Q: The target is an ArsR family transcriptional regulator from Pseudomonadota: MDLDKMRASALEVTELLKLLGHRDRLLVLCELKTGEASVGDLAQRLGIKQSPLSQHLARMRHYGIVTARREAQSVYYRISDGKVAEVVSLLYKLYCSDDD

The starting design is a 77-residue minibinder: GDELAKEFNSVMDEVDEIFLGGDEELQKIKRAFKKDSSKEGRKRIAAELKEFIKDFTDPEFADIKEQLIKLLKKLEQ

Folding the sequences together gives this model.
């Protein structure tokens, strides 16, 4: 048994779960599961003010689970971490789908 | 020129860097200041900035929140 690797993985997963442990961040990730979106798109779809969303996206980008691209005067975010995409898809399947 | 305008633009540019320029509420505040930085314009912008600051709740951005609060106090004077 590699105890040091197991402890390191647990710490990493714990920090990820702390990041995901915010309602609005989960909602953002669920929206991004289906495609990229701007802060304005997310605000409109989720009924959340832009400034809190911008902060959530900045925090998730700093963590490395979302990335952004610029197109003209717009900025579009997407999920960039494959493990996070799988977690979000599972949560969506368990809680948000009609048993597909 | 105007020392307040230089400080306003400096703080706004720092927030824009964090948001990658993608926050429309911030852009609205910046445009309003550029259009009307008179005493009456500053009062309206201070009201908008005060509401914007209330939305800065993430501890990761506490330093920039403090800069925004300092700027707000100057706009209100």
């Amino acid at each position: 048994m590699d105890l040091d690797k197991m402890r390191a993985s647990a710490l990493e997963v714990t920090e990820l779960l702390k990041l995901l442990g915010h309602r609005d961040r989960l909602l953002v990730l669920c929206e991004l599961k289906t495609g990229e979106a701007s802060v304005g798109d997310l605000a409109q779809r989720l009924g959340i003010k832009q400034s809190p969303l911008s902060q959530h996206l900045a925090r998730m980008r700093h963590y490395g689970i979302v990335t952004a691209r610029r197109e003209a005067q717009s900025v579009y975010y997407r999920i960039s971490d494959g493990k996070v995409a799988e977690v979000v898809s599972l949560l969506y399947k368990l809680y948000c789908s009609d048993d597909d | 020129g105007d020392e307040l305008a230089k400080e306003f633009n400096s703080v706004m540019d720092e927030v824009d860097e964090i948001f990658l320029g993608g926050d429309e509420e911030l852009q609205k505040i910046k445009r309003a200041f550029k259009k009307d930085s008179s005493k009456e314009g500053r009062k309206r912008i201070a009201a908008e900035l005060k509401e914007f600051i209330k939305d800065f709740t993430d501890p990761e951005f506490a330093d920039i929140k403090e800069q925004l609060i300092k700027l707000l106090k100057k706009l209100e004077q």

How does it sit on the target?

A: Binder Phe19, Phe56 and Phe61 gather around target Gln55, which hydrogen-bonds to the binder's backbone. Binder Asp55 and Asp58 form salt bridges with target Lys49 and Arg59, respectively. Binder Asp23 and Glu24 meet target Gln50, while binder Leu20 rests on target Arg61 and Val75. Every structure and binding effect described here is computed, not measured.

Q: In the first round, does E24R with D58L and E60I improve on the start?

A: No, predicted binding declines sharply, and the variant has no reliable placement. Binder Glu24 hydrogen-bonds to target Gln50, Asp58 pairs with target Arg59, and Glu60 lies near that arginine. Removing these acids probably spoils the polar match, though no single substitution can be blamed. The start remains the working design.

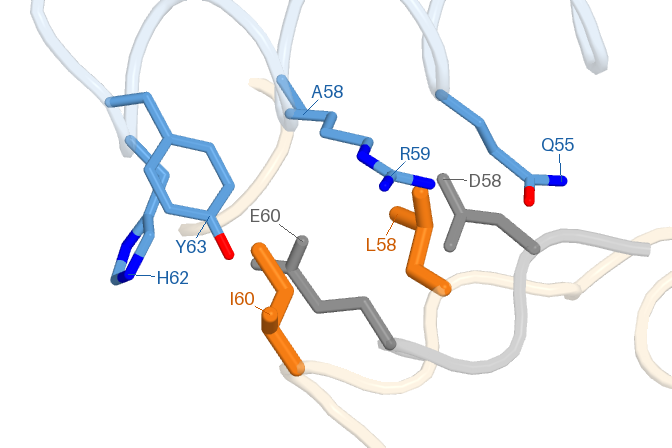
D58L and E60I near target Gln55, Arg59 and His62, with old side chains gray, new ones orange and target residues blue. Throughout, dashed lines are the polar contacts of just the one model drawn; the description keeps to bonds found in a majority of the models.

Q: How does D23T with D55H and F56Q stack up against the working design?

A: Far behind on predicted binding. Binder Asp23 hydrogen-bonds to target Ser54, Asp55 pairs with target Lys49, and Phe56 lies against target Gln55. The new contacts are uncertain, but histidine lacks the negative charge that suits a lysine, and glutamine offers no ring.

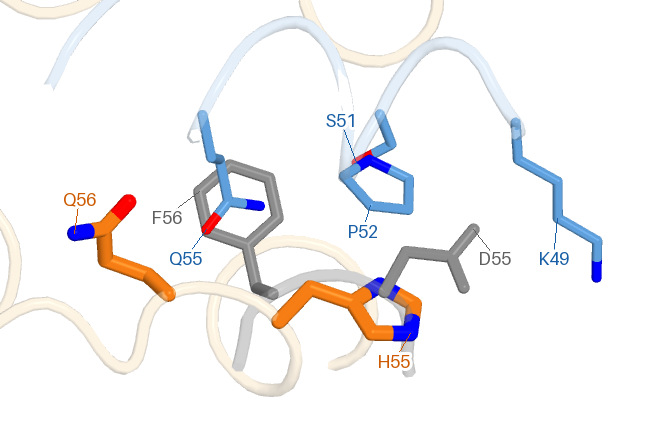
D55H and F56Q beside target Lys49, Pro52 and Gln55.

Q: Say we introduce F19Q and D55E. Gain, loss or no real change?

A: A large predicted loss, with no dependable pose. Glutamine replaces the ring that covers target Ser54 and Gln55. Glutamate keeps binder Asp55's charge, but its extra length may fit poorly by target Lys49 and Pro52.

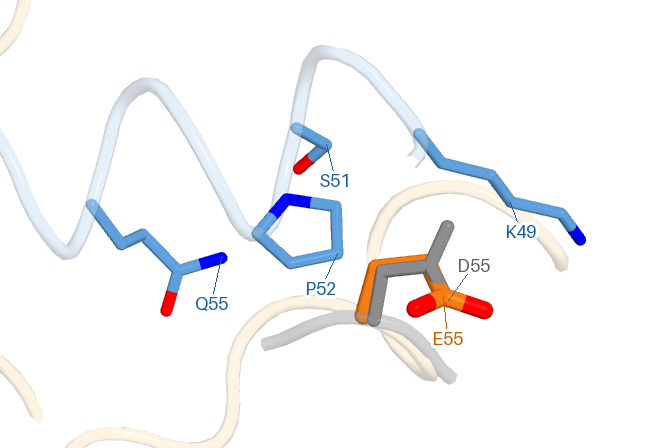
D55E beside target Lys49, Pro52 and Gln55.

Q: Does D55Y with E60S and F61I improve binding?

A: No, it is expected to fall steeply, and the pose is unresolved. Tyrosine cannot form binder Asp55's salt bridge, and branched isoleucine may not reproduce binder Phe61's fit against target Gln55 and Ala58. Serine replaces a glutamate that only grazes the target.

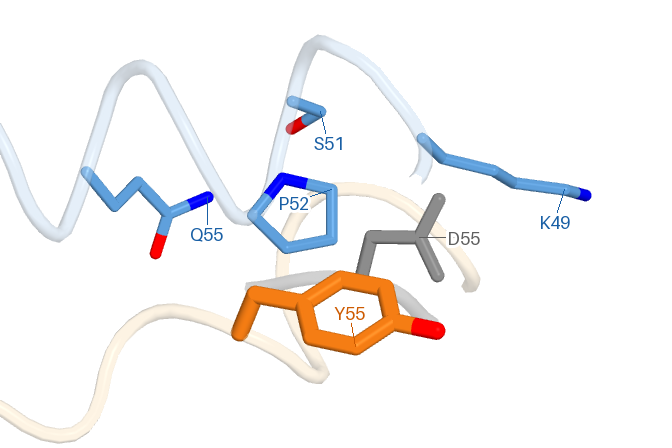
D55Y near target Lys49, Ser51 and Pro52.

Q: Where does E25D with F56D and F61Y stand?

A: Far behind in the predictions, without a clear placement. Binder Glu25 hardly reaches the target, whereas Phe56 and Phe61 both press on target Gln55. Trading one ring for a charge and adding a hydroxyl to the other could make this patch costlier to bury.

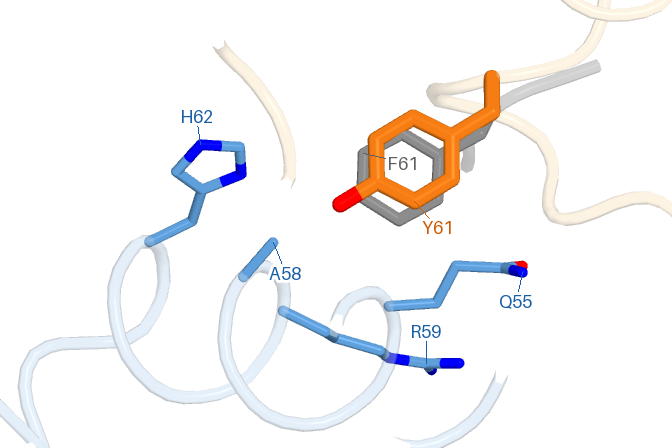
F61Y laid onto the earlier design's pose, near target Gln55 and Ala58.

Q: Suppose we make E60D and F61E. Gain or loss?

A: A heavy computed loss, with the new contacts undefined. E60D shortens a peripheral side chain, while F61E puts a charge where a ring meets target Gln55 and Ala58. The latter seems the likelier cause, since alanine's methyl group offers a carboxylate nothing in exchange for lost water.

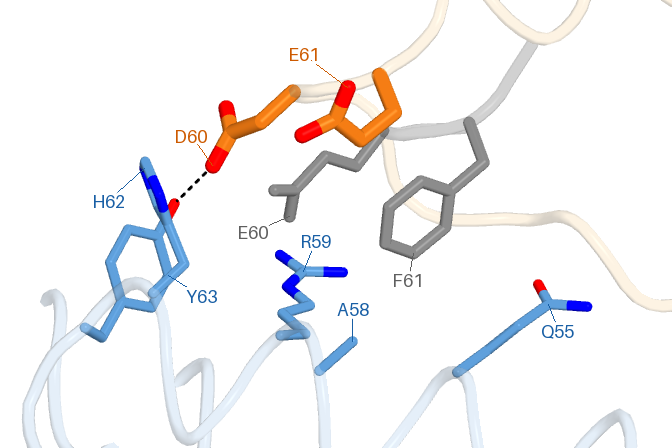
E60D and F61E near target Ala58, Arg59 and His62.

Q: Is binding better with E24G and F56Y?

A: No, predicted binding declines. Binder Gly24 keeps the backbone hydrogen bond to target Gln50 but gives up glutamate's side-chain contacts there. Binder Tyr56 rests on target Gln55 as phenylalanine does. Binder Phe19 gains contact with target Ala58, but binder Thr57 and Asp58 lose their backbone bonds to target Gln55, which may contribute to the decline.

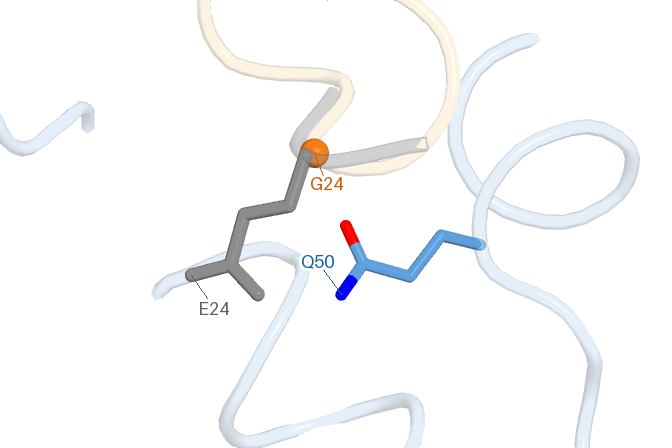
E24G beside target Gln50.

Q: How does L20G with D23E and F52M compare with the working design?

A: Behind it in modelled binding. Binder Gly20 trades leucine's packing on target Arg61 and Val75 for a backbone bond to target Arg70. Binder Glu23 hydrogen-bonds to target Ser51 instead of Ser54, and binder Met52 only brushes target Ser51, where phenylalanine packs. The lost packing may outweigh gains elsewhere: binder Ile18's backbone bonds to target Arg61, and binder Phe19 reaches target Ala58.

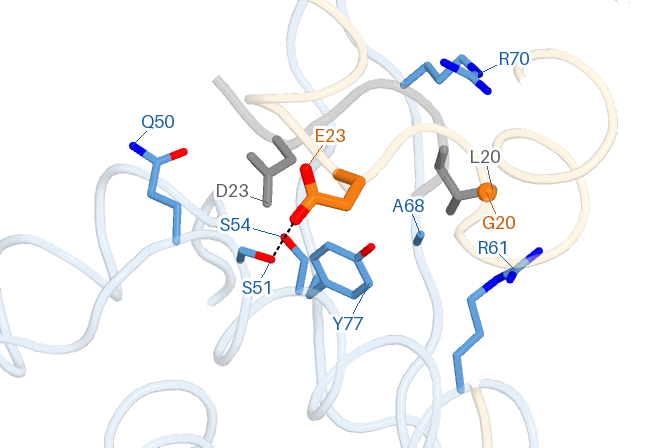
L20G and D23E among target Ser51, Ser54, Arg61 and Arg70.

Q: Say we put in E25F and F61V. What happens to binding?

A: A large predicted loss, and no trustworthy pose. Valine is probably too short to replace binder Phe61 against target Gln55 and Ala58, while binder Phe25 would bring a nonpolar ring near polar target Gln50 and Ser51.

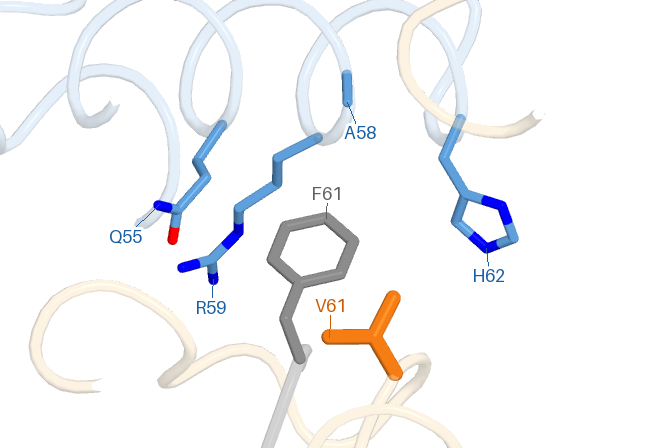
F61V near target Gln55 and Ala58.

Q: Do I18M and D23Y improve matters?

A: No, computed binding drops greatly, leaving the placement uncertain. Binder Ile18 is marginal to the interface, but Asp23 fits against target Gln50 and hydrogen-bonds to target Ser54. Tyrosine may be too bulky for that spot.

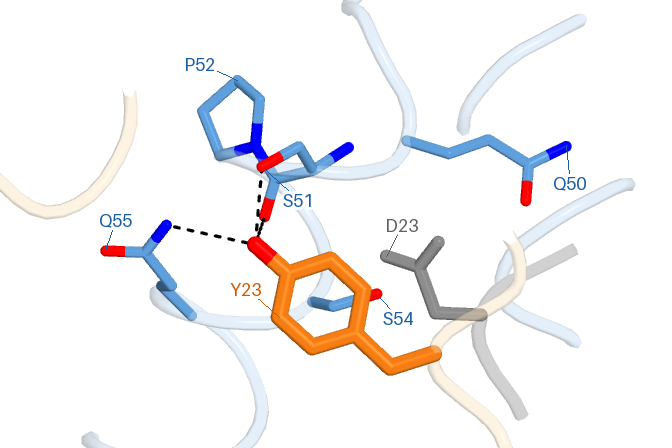
D23Y near target Gln50, Ser51 and Ser54.

Q: How does E24G with F56Y and E60M stack up?

A: Ahead on predicted binding, so it becomes the working design. Where binder Glu60 skims the surface, Met60 lies against target Arg59, His62 and Tyr63. Binder Gly24 keeps its backbone bond and Tyr56 its packing, Phe19 gains target Ala58, and Asp23 loses its bond to target Ser54. Since E24G and F56Y fare worse without it, E60M makes the difference here. Its flexible, nonpolar chain plausibly suits the rings and the arginine's hydrocarbon stem.

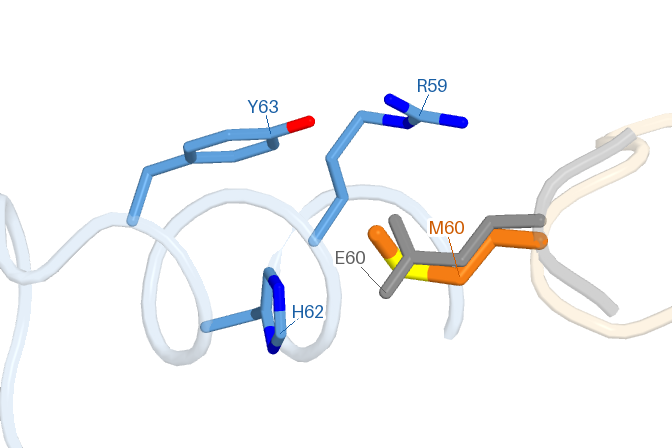
E60M beside target Arg59, His62 and Tyr63.

Q: Say we add I18Q, G22I and D58V to that design. Gain or loss?

A: A steep predicted loss, with no settled pose. Valine removes the charge that pairs with target Arg59. Binder Ile18 and Gly22 scarcely meet the target, though replacing a loop glycine with branched isoleucine could strain the backbone.

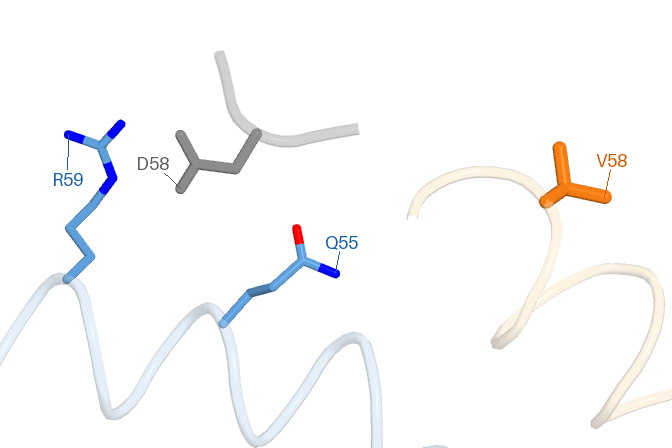
D58V laid onto the earlier design's pose, beside target Gln55 and Arg59.

Q: Does F19Q with L20Y and Y56L bind better?

A: No, it is predicted to bind far worse and cannot be placed reliably. The binder gives up the Phe19 and Tyr56 rings around target Gln55, and tyrosine may crowd the space binder Leu20 fills among target Arg61, Arg70 and Val75.

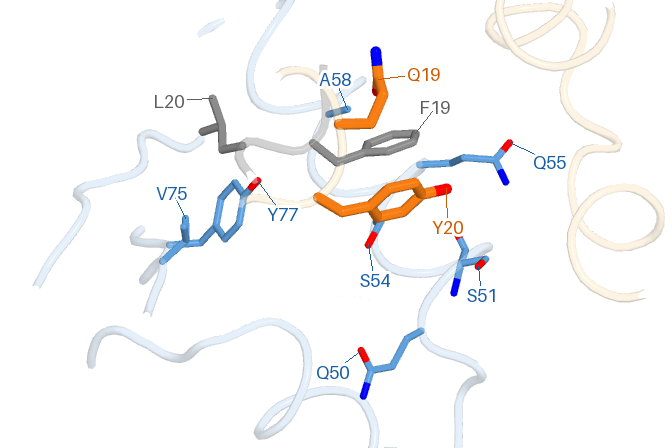
L20Y and F19Q laid onto the earlier design's pose, near target Ser54, Gln55 and Val75.

Q: Where does L4V with E25D land against the working design?

A: Ahead in computed binding, and both substitutions carry forward. Like Glu25, binder Asp25 rests on target Gln50, but it also hydrogen-bonds to the backbone of target Gln50 and Ser51. The shorter acid plausibly supplies the gain, even as binder Asp58 loses its backbone bond to target Gln55 and Met60 leaves target Tyr63. Binder position 4 has no lasting target contact either way, but an indirect effect remains possible.

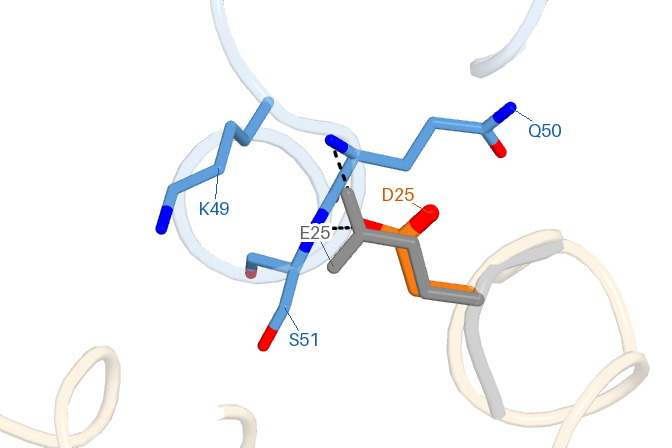
E25D beside target Lys49, Gln50 and Ser51.

Q: Suppose we add I18A, F52V and E76Q. Gain, loss or neither?

A: A predicted gain, making this the working design. Binder Ala18 forms a backbone bond to target Arg61 that Ile18 lacks, Val52 largely gives up phenylalanine's contact with target Ser51, and position 76 stays off the interface. Binder Gly22 and Asp23 gain backbone bonds to target Ser54, and Asp23 bonds to target Ser51 while losing its packing on target Ser54. Binder Asp25 releases target Gln50. Smaller side chains may let the loop settle differently, but the credit cannot be divided.

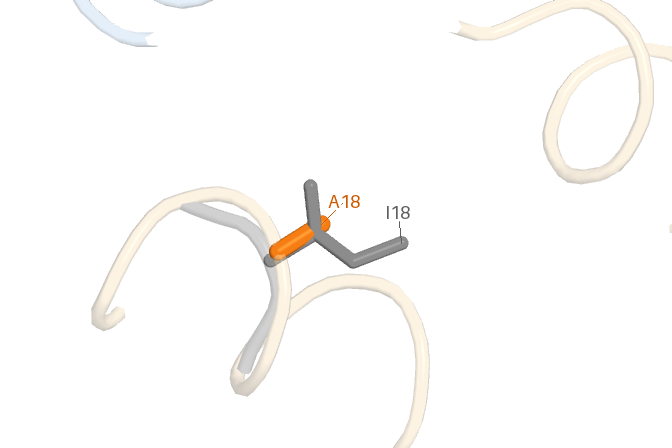
I18A, with no target residue close enough to be drawn.

Q: Does G24E with D25E and M60E improve on that?

A: No, modelled binding falls sharply. Binder Glu24 touches target Gln50 without glycine's backbone bond, and Glu25 loses aspartate's bonds to target Ser51. Binder Glu60 swaps methionine's packing for a salt bridge to target Arg59. Neither that bridge nor a new backbone bond from binder Leu20 to target Tyr77 appears to compensate.

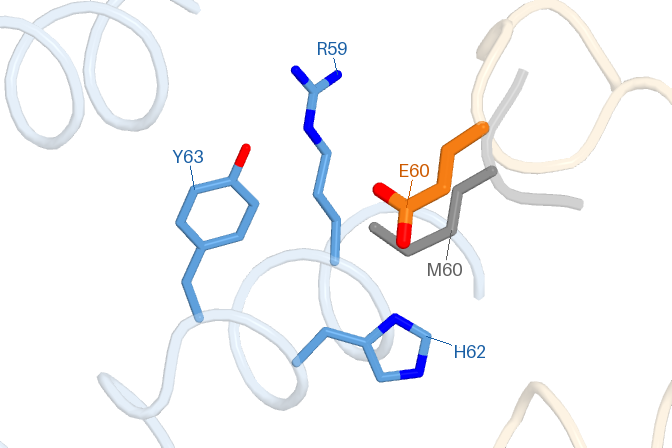
M60E beside target Arg59, His62 and Tyr63.

Q: How does G21W with G22V and D25K measure up?

A: Far behind on expected binding. Binder Trp21, like the glycine, only grazes the target. Binder Val22 meets target Val39 and Val75, but the loop's backbone bonds to target Ser54 disappear, and binder Lys25 loses aspartate's bonds to target Ser51. Added bulk seems a poor exchange for that polar network.

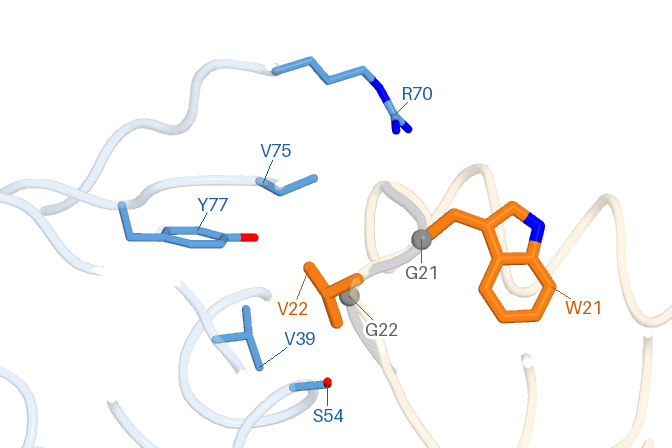
G22V and G21W near target Val39, Ser54, Arg70 and Val75.

Q: Say we make D25S, Y56H and P59W. Gain or loss?

A: A large predicted loss, with the pose in doubt. Serine may not match binder Asp25's bonds to target Ser51, and histidine offers target Gln55 a smaller ring. Binder Pro59 hardly touches target Arg59, but its rigidity may shape the loop.

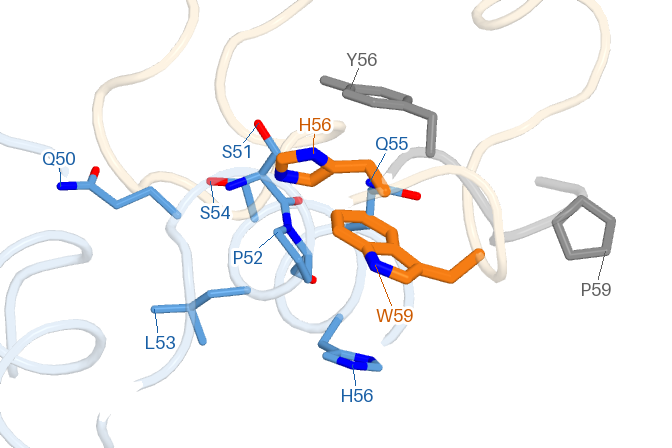
P59W and Y56H laid onto the earlier design's pose, near target Pro52 and Gln55.

Q: Which design comes out best overall?

A: The one carrying L4V, I18A, E24G, E25D, F52V, F56Y, E60M and E76Q. It has a confidently modelled interface and is predicted to bind far better than the start: GDEVAKEFNSVMDEVDEAFLGGDGDLQKIKRAFKKDSSKEGRKRIAAELKEVIKDYTDPMFADIKEQLIKLLKKLQQ

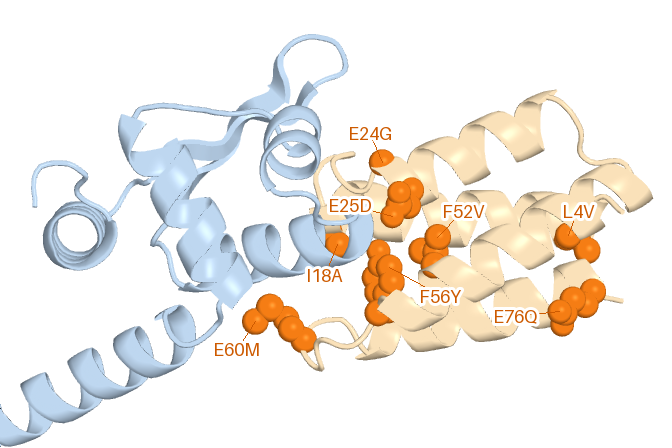
The final complex, with the target pale blue, the binder pale orange and side chains that differ from the start as orange spheres.

Q: What does this target want from a binder?

A: The predictions favor aromatic rings at binder positions 19, 56 and 61 around target Gln55, flanked by aspartates at binder positions 55 and 58 for target Lys49 and Arg59. They favor binder Leu20 against target Arg61, Arg70 and Val75, and methionine over glutamate at binder position 60, against target Arg59 and His62. Target Gln50, Ser51 and Ser54 appear best served by a compact hydrogen-bonding stretch of binder Gly22, Asp23, Gly24 and Asp25.

The predictions disfavor variants that crowd this stretch, strip the central rings or remove the salt-bridging aspartates. Because the substitutions come in groups, the case for binder Met60 is the most direct, and the other preferences are inferred across rounds.